An arginine on the target, an acyl carrier protein from Devosia, reaches toward acidic side chains on both chains of an antibody Fv. The structures and outcomes described here are all computed predictions, not measurements.

Target sequence: MATPVLEAIKHIVGDTLGLGARSEKLTASTPLLGHVPELDSLAVVQLAMAIEREFDLTIPDEDFGGELFETVGSLVAYVEARTGAALSVTA

Starting design: VH: EVQLVQSGAEVKKPGESLRISCKGSGYTSTFEFIEWVRQMPGKGLEWMGDILIEDSVITYSPSFQGHVTISADKSISTAYLQWSSLKASDTAMYYCARFFQVNGIIFEYWGQGTLVTVSS VL: DIVMTQTPLSLPVTPGEPASISCKSSQSLPPNLFGNYDLTWYLQKPGQSPQLLIYWASNRASGVPDRFSGSGSGTDFTLKISRVEAEDVGVYYCQNEHYSTLTFGQGTKLEIK

Modelled complex:
């Protein structure tokens, strides 16, 4: 079952890359960095900013060079850990 | 140069199976979307469905769900449209189109079309 | 399902005069995160495959002359040709993208009268 975070990440990626309705075909396994010419350094920054805005997060600079952008699922896992941890703390 | 080359015209009888193809060249991306579009004689364009070749994720138009099969072979950048049992009403021109985006600019290339004639 | 309704269905035009084609969707099309509407215009010239004219309601595709323009929002979208030329004859289609599906309008046949 698709999670709310997965669906939000798919829409953010799709809007950043101009995919339109085709964003619905993205899955957690969809490759990103190194596999998509459209995901240049500007697009990476725009994607990160959109994620920070949507989920009220701050992504530290050191995380940009790691595994974060390998797949759609990498983004989802990152956000879920941060929102899941945040929700646990506040509950 | 980006090209989409479709398989040749087909003349078939009702009840026969058929697979037509759409081969792309000149550009590759994780985000290779192939759209299939039907145009019945003298009629407008009808979207049939599409596929993300990288992951073989398929969406069918509700009007075509269960009537055709869309598939792909990523290793040769080819999408397929397939019927298990053709009907005379499947007589039409079938186009494939490839959507992709480079540096914020949308490109869409269309194949030359495959004419399928189904008659008894 | 969204229905796309084009008017007129037939459009005879004198060369050099403007043309306007309307495309209305049965549901309001929301803009994406960047404010763009997923509404596309195609031209199919006689005997040819369709070609992309306008994407995101108002962006001209590569190689499309600036006499073509698109506009609109919500349910109402318009394609305009400022001065029709003989090479512009053919059938114009609008297409929306909604969720995971795409839907064409029924087409507008532009002819030189």
């Amino acid at each position: 079952m698709a999670t709310p975070v997965l669906e939000a990440i798919k829409h953010i990626v799709g809007d950043t890359l101009g995919l339109g309705a085709r964003s619905e075909k993205l899955t957690a396994s969809t490759p990103l960095l190194g596999h998509v010419p459209e995901l240049d350094s500007l697009a990476v920054v725009q994607l990160a900013m959109a994620i920070e805005r949507e989920f009220d997060l701050t992504i530290p600079d050191e995380d940009f060079g790691g595994e974060l952008f390998e797949t759609v699922g990498s983004l989802v896992a990152y956000v879920e850990a941060r929102t899941g941890a945040a929700l646990s703390v506040t509950a | 140069e980006v090209q989409l080359v479709q398989s040749g015209a087909e003349v078939k009888k009702p009840g026969e199976s058929l697979r037509i193809s759409c081969k792309g060249s000149g550009y590759t991306s994780t985000f290779e979307f192939i759209e299939w579009v039907r145009q019945m004689p003298g009629k407008g364009l009808e979207w049939m469905g599409d596929i993300l070749i990288e992951d073989s994720v398929i969406t069918y138009s509700p009007s075509f769900q269960g009537h055709v099969t869309i598939s792909a072979d990523k290793s040769i950048s080819t999408a397929y449209l397939q019927w298990s049992s053709l009907k005379a009403s499947d007589t039409a021109m079938y186009y494939c189109a490839r959507f992709f985006q480079v540096n914020g600019i949308i490109f869409e290339y269309w194949g030359q079309g495959t004419l399928v004639t189904v008659s008894s | 399902d969204i229905v796309m309704t084009q008017t007129p269905l037939s459009l005879p035009v004198t060369p050099g005069e403007p043309a306007s084609i309307s495309c209305k969707s049965s549901q309001s099309l929301p803009p994406n995160l960047f404010g763009n509407y997923d509404l596309t215009w195609y031209l199919q010239k006689p005997g040819q495959s369709p070609q992309l004219l306008i994407y995101w309601a108002s962006n001209r595709a590569s190689g499309v002359p600036d006499r073509f323009s698109g506009s609109g929002s919500g349910t109402d979208f318009t394609l305009k040709i400022s001065r029709v030329e003989a090479e512009d004859v053919g059938v114009y289609y609008c297409q929306n993208e909604h969720y995971s599906t795409l839907t064409f309008g029924q087409g507008t046949k532009l002819e030189i009268k």

Numbering runs sequentially along each chain rather than following an antibody scheme. The arginine is target R22, which forms salt bridges with heavy E35 and light E97. Nearby, target K25 pairs with heavy D50. CDR-H1 lies along the target loop around H35, and CDR-L1 meets the helix bearing target D15. Each step edits the working design, the best one so far.

## Step 1: heavy F33→E

Tighter or looser binding after heavy F33→E?

Prediction: Much looser.

In CDR-H1, heavy F33 rests against target L19, R22 and K25. Glutamate might seem a good partner for two basic residues, but the variant cannot be placed reliably. The ring probably matters as a cover for the leucine and the hydrocarbon stems of the charged side chains.

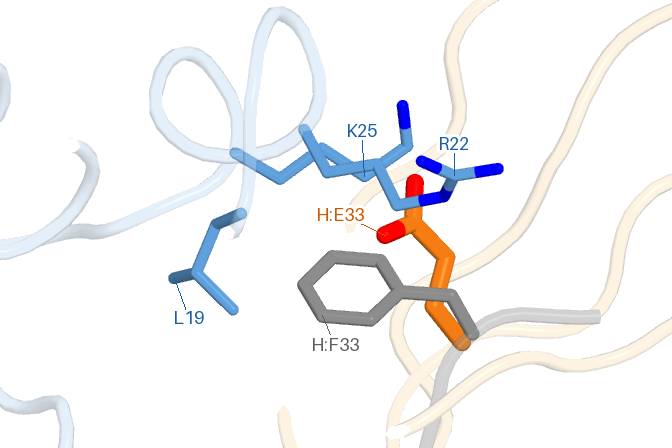
Heavy F33→E overlaid on the earlier pose near target L19, R22 and K25, with the old side chain gray, the new one orange and target residues blue. Dashes in these pictures mark polar contacts in a single prediction; the text counts only contacts that most of the models share.

## Step 2: light D38→M

Is the light D38→M variant worse at binding than the working design?

Prediction: No, it's better.

In CDR-L1, the aspartate only grazes target G20, while methionine settles against it. Glycine offers no side chain for a charge to pair with, so a flexible, nonpolar neighbor plausibly suits it better. The edit is carried forward.

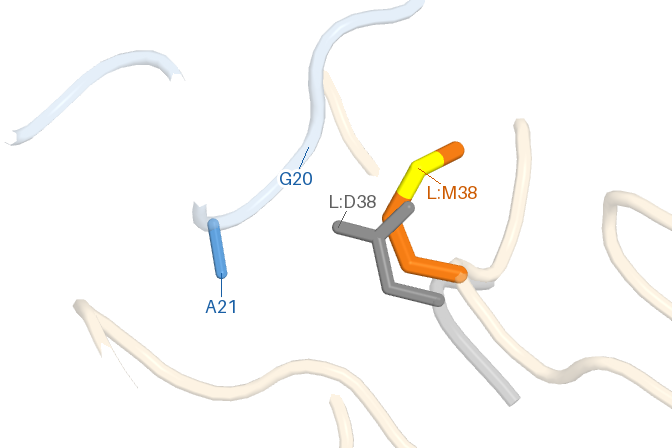
Light D38→M beside target G20 and A21.

## Step 3: heavy N103→L

Does heavy N103→L lose or gain affinity?

Prediction: It loses a great deal.

Heavy N103, in CDR-H3, just brushes target D40, yet with leucine there no dependable binding pose emerges. So faint a contact does not explain the loss. Asparagine may help shape the loop.

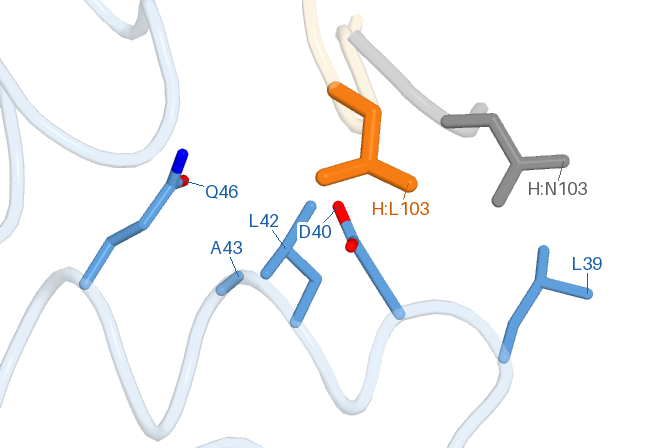
Heavy N103→L overlaid on the earlier pose near target L39, D40, L42, A43 and Q46.

## Step 4: heavy F33→L

Where does heavy F33→L stand against the working design?

Prediction: Far behind.

Leucine keeps the position nonpolar, but this variant also lacks a trustworthy pose. Together with step 1, this suggests that spanning target L19, R22 and K25 takes the size or flatness of a ring, beyond hydrophobicity alone.

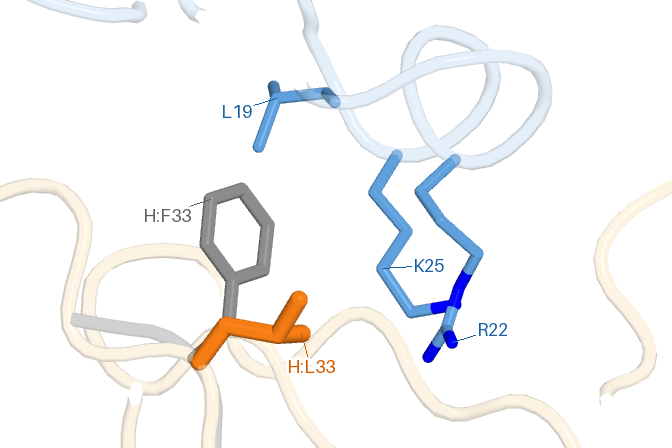
Heavy F33→L with target L19, R22 and K25.

## Step 5: heavy V57→G

Is binding tighter or looser with heavy V57→G?

Prediction: Looser by a wide margin.

Heavy V57, in CDR-H2, lies against target K25. With glycine, the arrangement of the complex becomes uncertain. Removing the side chain may both uncover the lysine's stem and make the binder's loop too flexible.

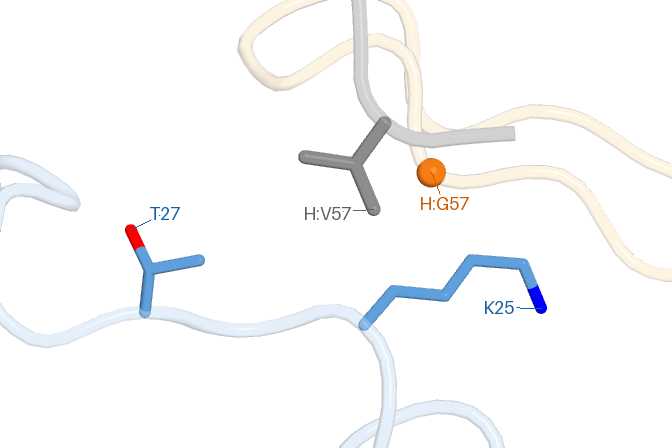
Heavy V57→G near target K25 and T27.

## Step 6: heavy F99→W

Does heavy F99→W make a worse binder?

Prediction: No, the two are comparable.

The CDR-H3 phenylalanine touches target G18, L19 and R22, and tryptophan keeps the latter two. Heavy Q101 also trades its packing against target L17 for a hydrogen bond to that residue's backbone. Either ring seems to serve, and the working design keeps F99.

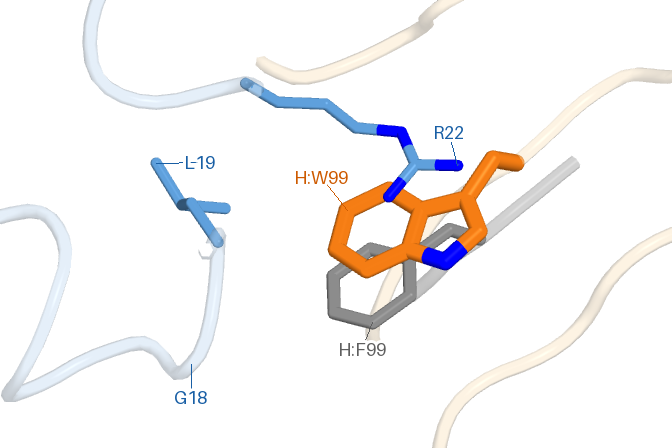
Heavy F99→W against target G18, L19 and R22.

## Step 7: heavy Q101→I

Is affinity lost or gained with heavy Q101→I?

Prediction: It is lost.

Both side chains contact target L17 from CDR-H3, so the contacts leave the drop unexplained. Glutamine's polar tip may be more comfortable than a branched hydrocarbon near the target's exposed backbone and acidic residues.

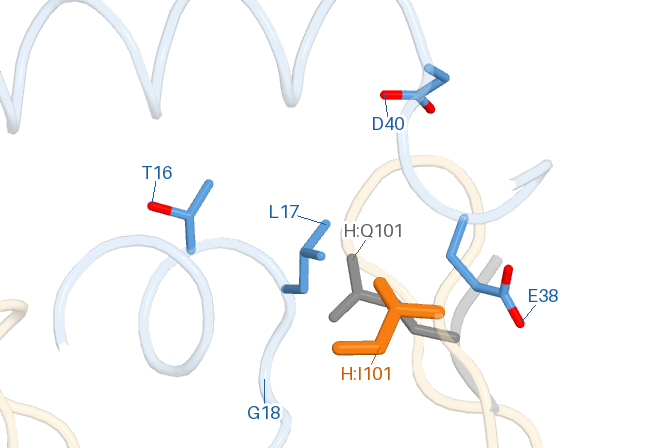
Heavy Q101→I among target T16, L17, G18, E38 and D40.

## Step 8: heavy F31→L

How does heavy F31→L compare with the working design?

Prediction: It comes out ahead.

The CDR-H1 phenylalanine reaches target L17, L19, L26, T30 and L32, whereas leucine touches only target V36. Elsewhere, heavy Y27 gains contact with target P37, and light F34 with target Q46. Perhaps the smaller side chain lets the surrounding loops seat better. The working design takes on this edit.

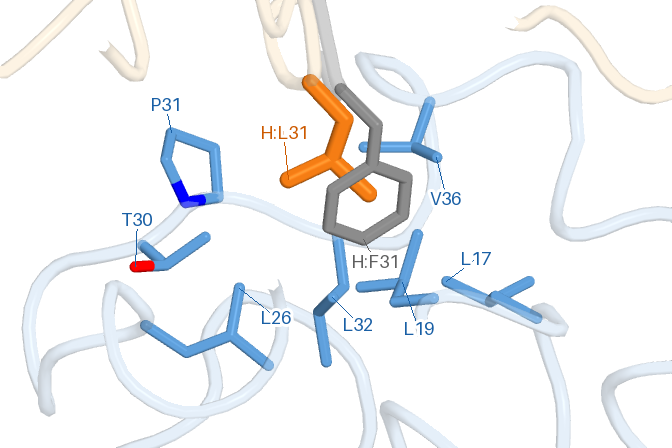
Heavy F31→L amid target L17, L19, L26, T30, P31, L32 and V36.

## Step 9: light L33→Y

Tighter or looser after light L33→Y?

Prediction: Neither, really.

Light L33, in CDR-L1, nestles against target H11, I12 and D15, and its backbone hydrogen-bonds to D15. Tyrosine keeps both interactions with D15 but exchanges the other two neighbors for target A50 and R53. The trade appears even, and leucine stays.

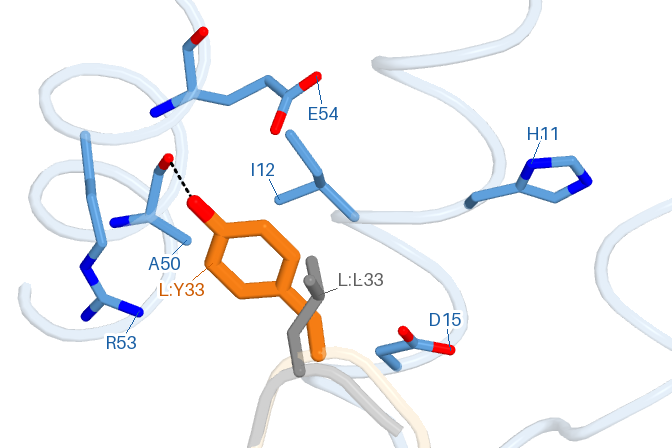
Light L33→Y with target H11, I12, D15, A50, R53 and E54.

## Step 10: light L33→N

Is the light L33→N variant a poorer binder than the working design?

Prediction: Yes, poorer.

Asparagine makes a hydrogen bond to target D15, but the backbone bond and leucine's packing against the helix are gone. A small polar group apparently cannot make up for them.

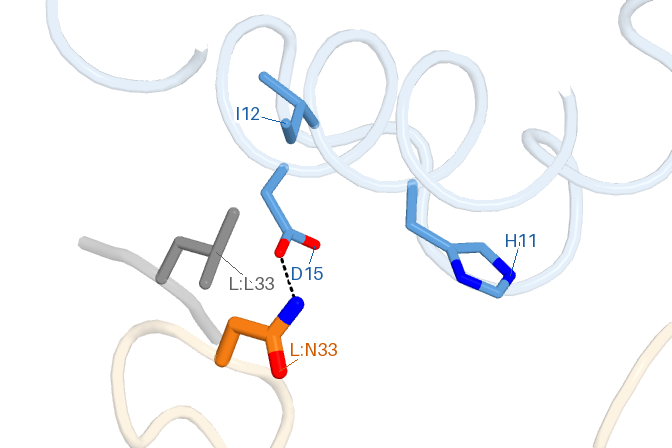
Light L33→N beside target H11, I12 and D15.

## Step 11: light E97→T

Does light E97→T cost affinity or add it?

Prediction: Neither, to any real extent.

Threonine at this CDR-L3 position gives up the salt bridge to target R22 and keeps the backbone-to-backbone hydrogen bond with target A21. That salt bridge looks dispensable, perhaps because heavy E35 also pairs with the arginine. The edit is not adopted.

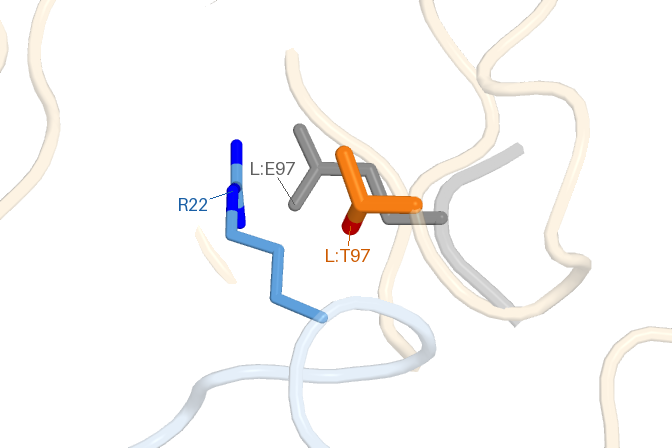
Light E97→T next to target R22.

## Step 12: light L33→H

Where does light L33→H place relative to the working design?

Prediction: Level with it.

Histidine preserves leucine's contacts with target H11, I12 and D15, including the backbone bond, and adds another hydrogen bond to D15. Across the variants here, bulk against the helix and the backbone bond seem to count for more than extra polar contact. Leucine remains.

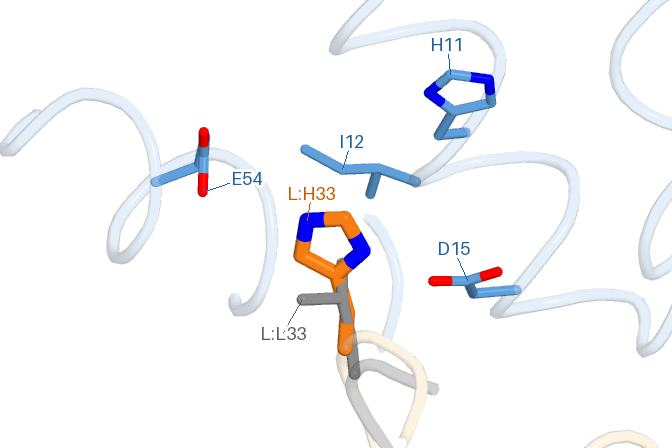
Light L33→H with target H11, I12, D15 and E54.

## Step 13: heavy T30→A

Does heavy T30→A tighten or loosen binding?

Prediction: It tightens it.

In CDR-H1, alanine loses threonine's side-chain hydrogen bond to the backbone of target H35. It keeps the backbone-to-backbone bond and the packing there, and adds contact with target P31. Heavy V102 also reaches target E38. A methyl group may fit this loop more snugly, and the edit joins the working design.

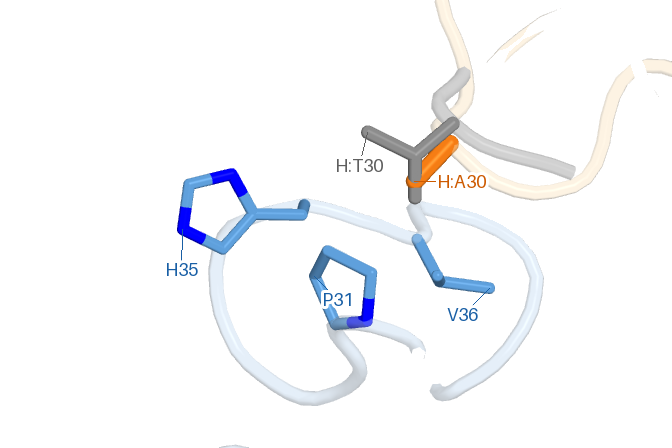
Heavy T30→A against target P31, H35 and V36.

## Step 14: heavy R98→L

Is binding worse with heavy R98→L?

Prediction: Yes, worse.

At the base of CDR-H3, arginine only skims target E38, and leucine makes no lasting contact with the target. Heavy Y27 and V102 also lose touch with E38, and Y27 with target P37. The arginine may attract the glutamate while bracing the neighboring loops.

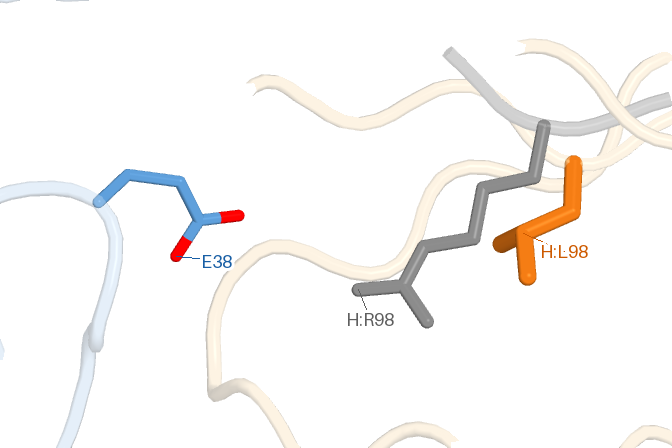
Heavy R98→L near target E38.

## Step 15: light H98→K

Would light H98→K lose or gain affinity?

Prediction: Neither gain nor loss.

This CDR-L3 histidine has no consistent contact with the target. Lysine glances off target H11, G20 and A21, none of them acidic, while other contacts shift in both directions. The position appears peripheral, and histidine stays.

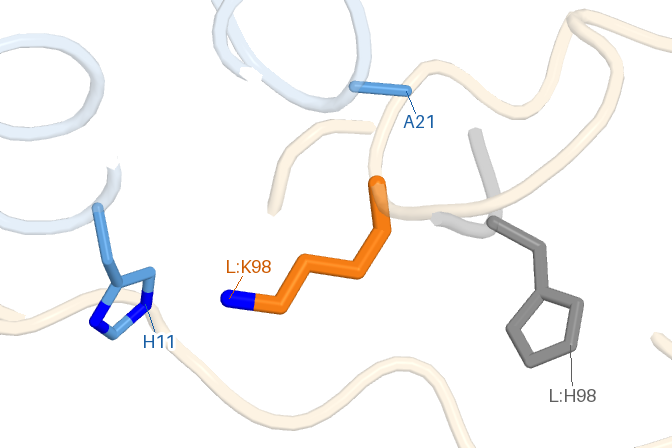
Light H98→K near target H11 and A21, with the old binder overlaid on the new pose.

## Step 16: heavy S29→F

Where does heavy S29→F leave the design?

Prediction: A long way behind the working design.

Heavy S29, in CDR-H1, hydrogen-bonds to target E38. With phenylalanine, no convincing complex is found. The ring cannot make that bond and probably crowds the target loop as well.

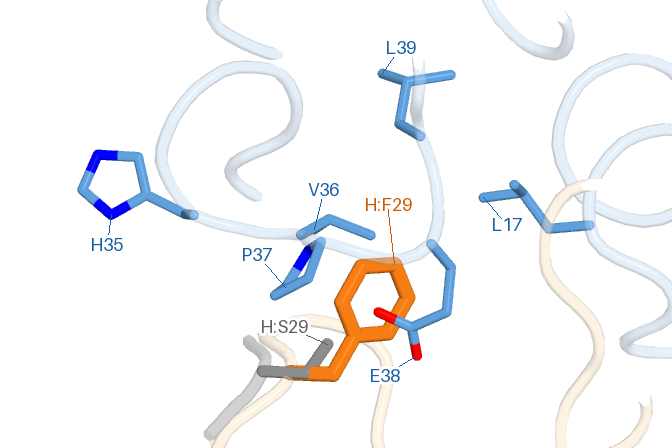
Heavy S29→F overlaid on the earlier pose near target L17, H35, V36, P37, E38 and L39.

## What this target wants

The best design combines light D38→M with heavy F31→L/T30→A. It is predicted to bind far better than the start, and its interface is modelled with confidence.

Final design: VH: EVQLVQSGAEVKKPGESLRISCKGSGYTSALEFIEWVRQMPGKGLEWMGDILIEDSVITYSPSFQGHVTISADKSISTAYLQWSSLKASDTAMYYCARFFQVNGIIFEYWGQGTLVTVSS VL: DIVMTQTPLSLPVTPGEPASISCKSSQSLPPNLFGNYMLTWYLQKPGQSPQLLIYWASNRASGVPDRFSGSGSGTDFTLKISRVEAEDVGVYYCQNEHYSTLTFGQGTKLEIK

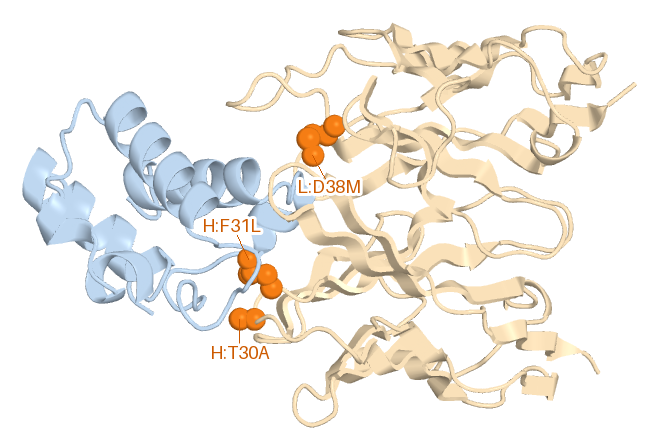
The final complex, with the target pale blue, the binder pale orange and side chains that differ from the start as orange spheres.

Around target L19, R22 and K25, the predictions favor phenylalanine at heavy 33, either phenylalanine or tryptophan at heavy 99, and valine at heavy 57. Heavy E35 and D50 supply salt bridges, though neither is tested by an edit, while the charge at light 97 appears optional.

Along the target loop from P31 to E38, they favor modest side chains: serine at heavy 29 for its hydrogen bond, alanine at heavy 30 and leucine at heavy 31. Against the target's D15 helix, light 33 does equally well with leucine, tyrosine or histidine. Beside target G20, methionine is preferred to aspartate at light 38.

The predictions argue against removing the ring at heavy 33, or placing glycine at heavy 57, a bulky ring at heavy 29 or asparagine at light 33. They also disfavor the hydrophobic replacements tried for heavy R98, Q101 and N103, even where the original residue hardly meets the target.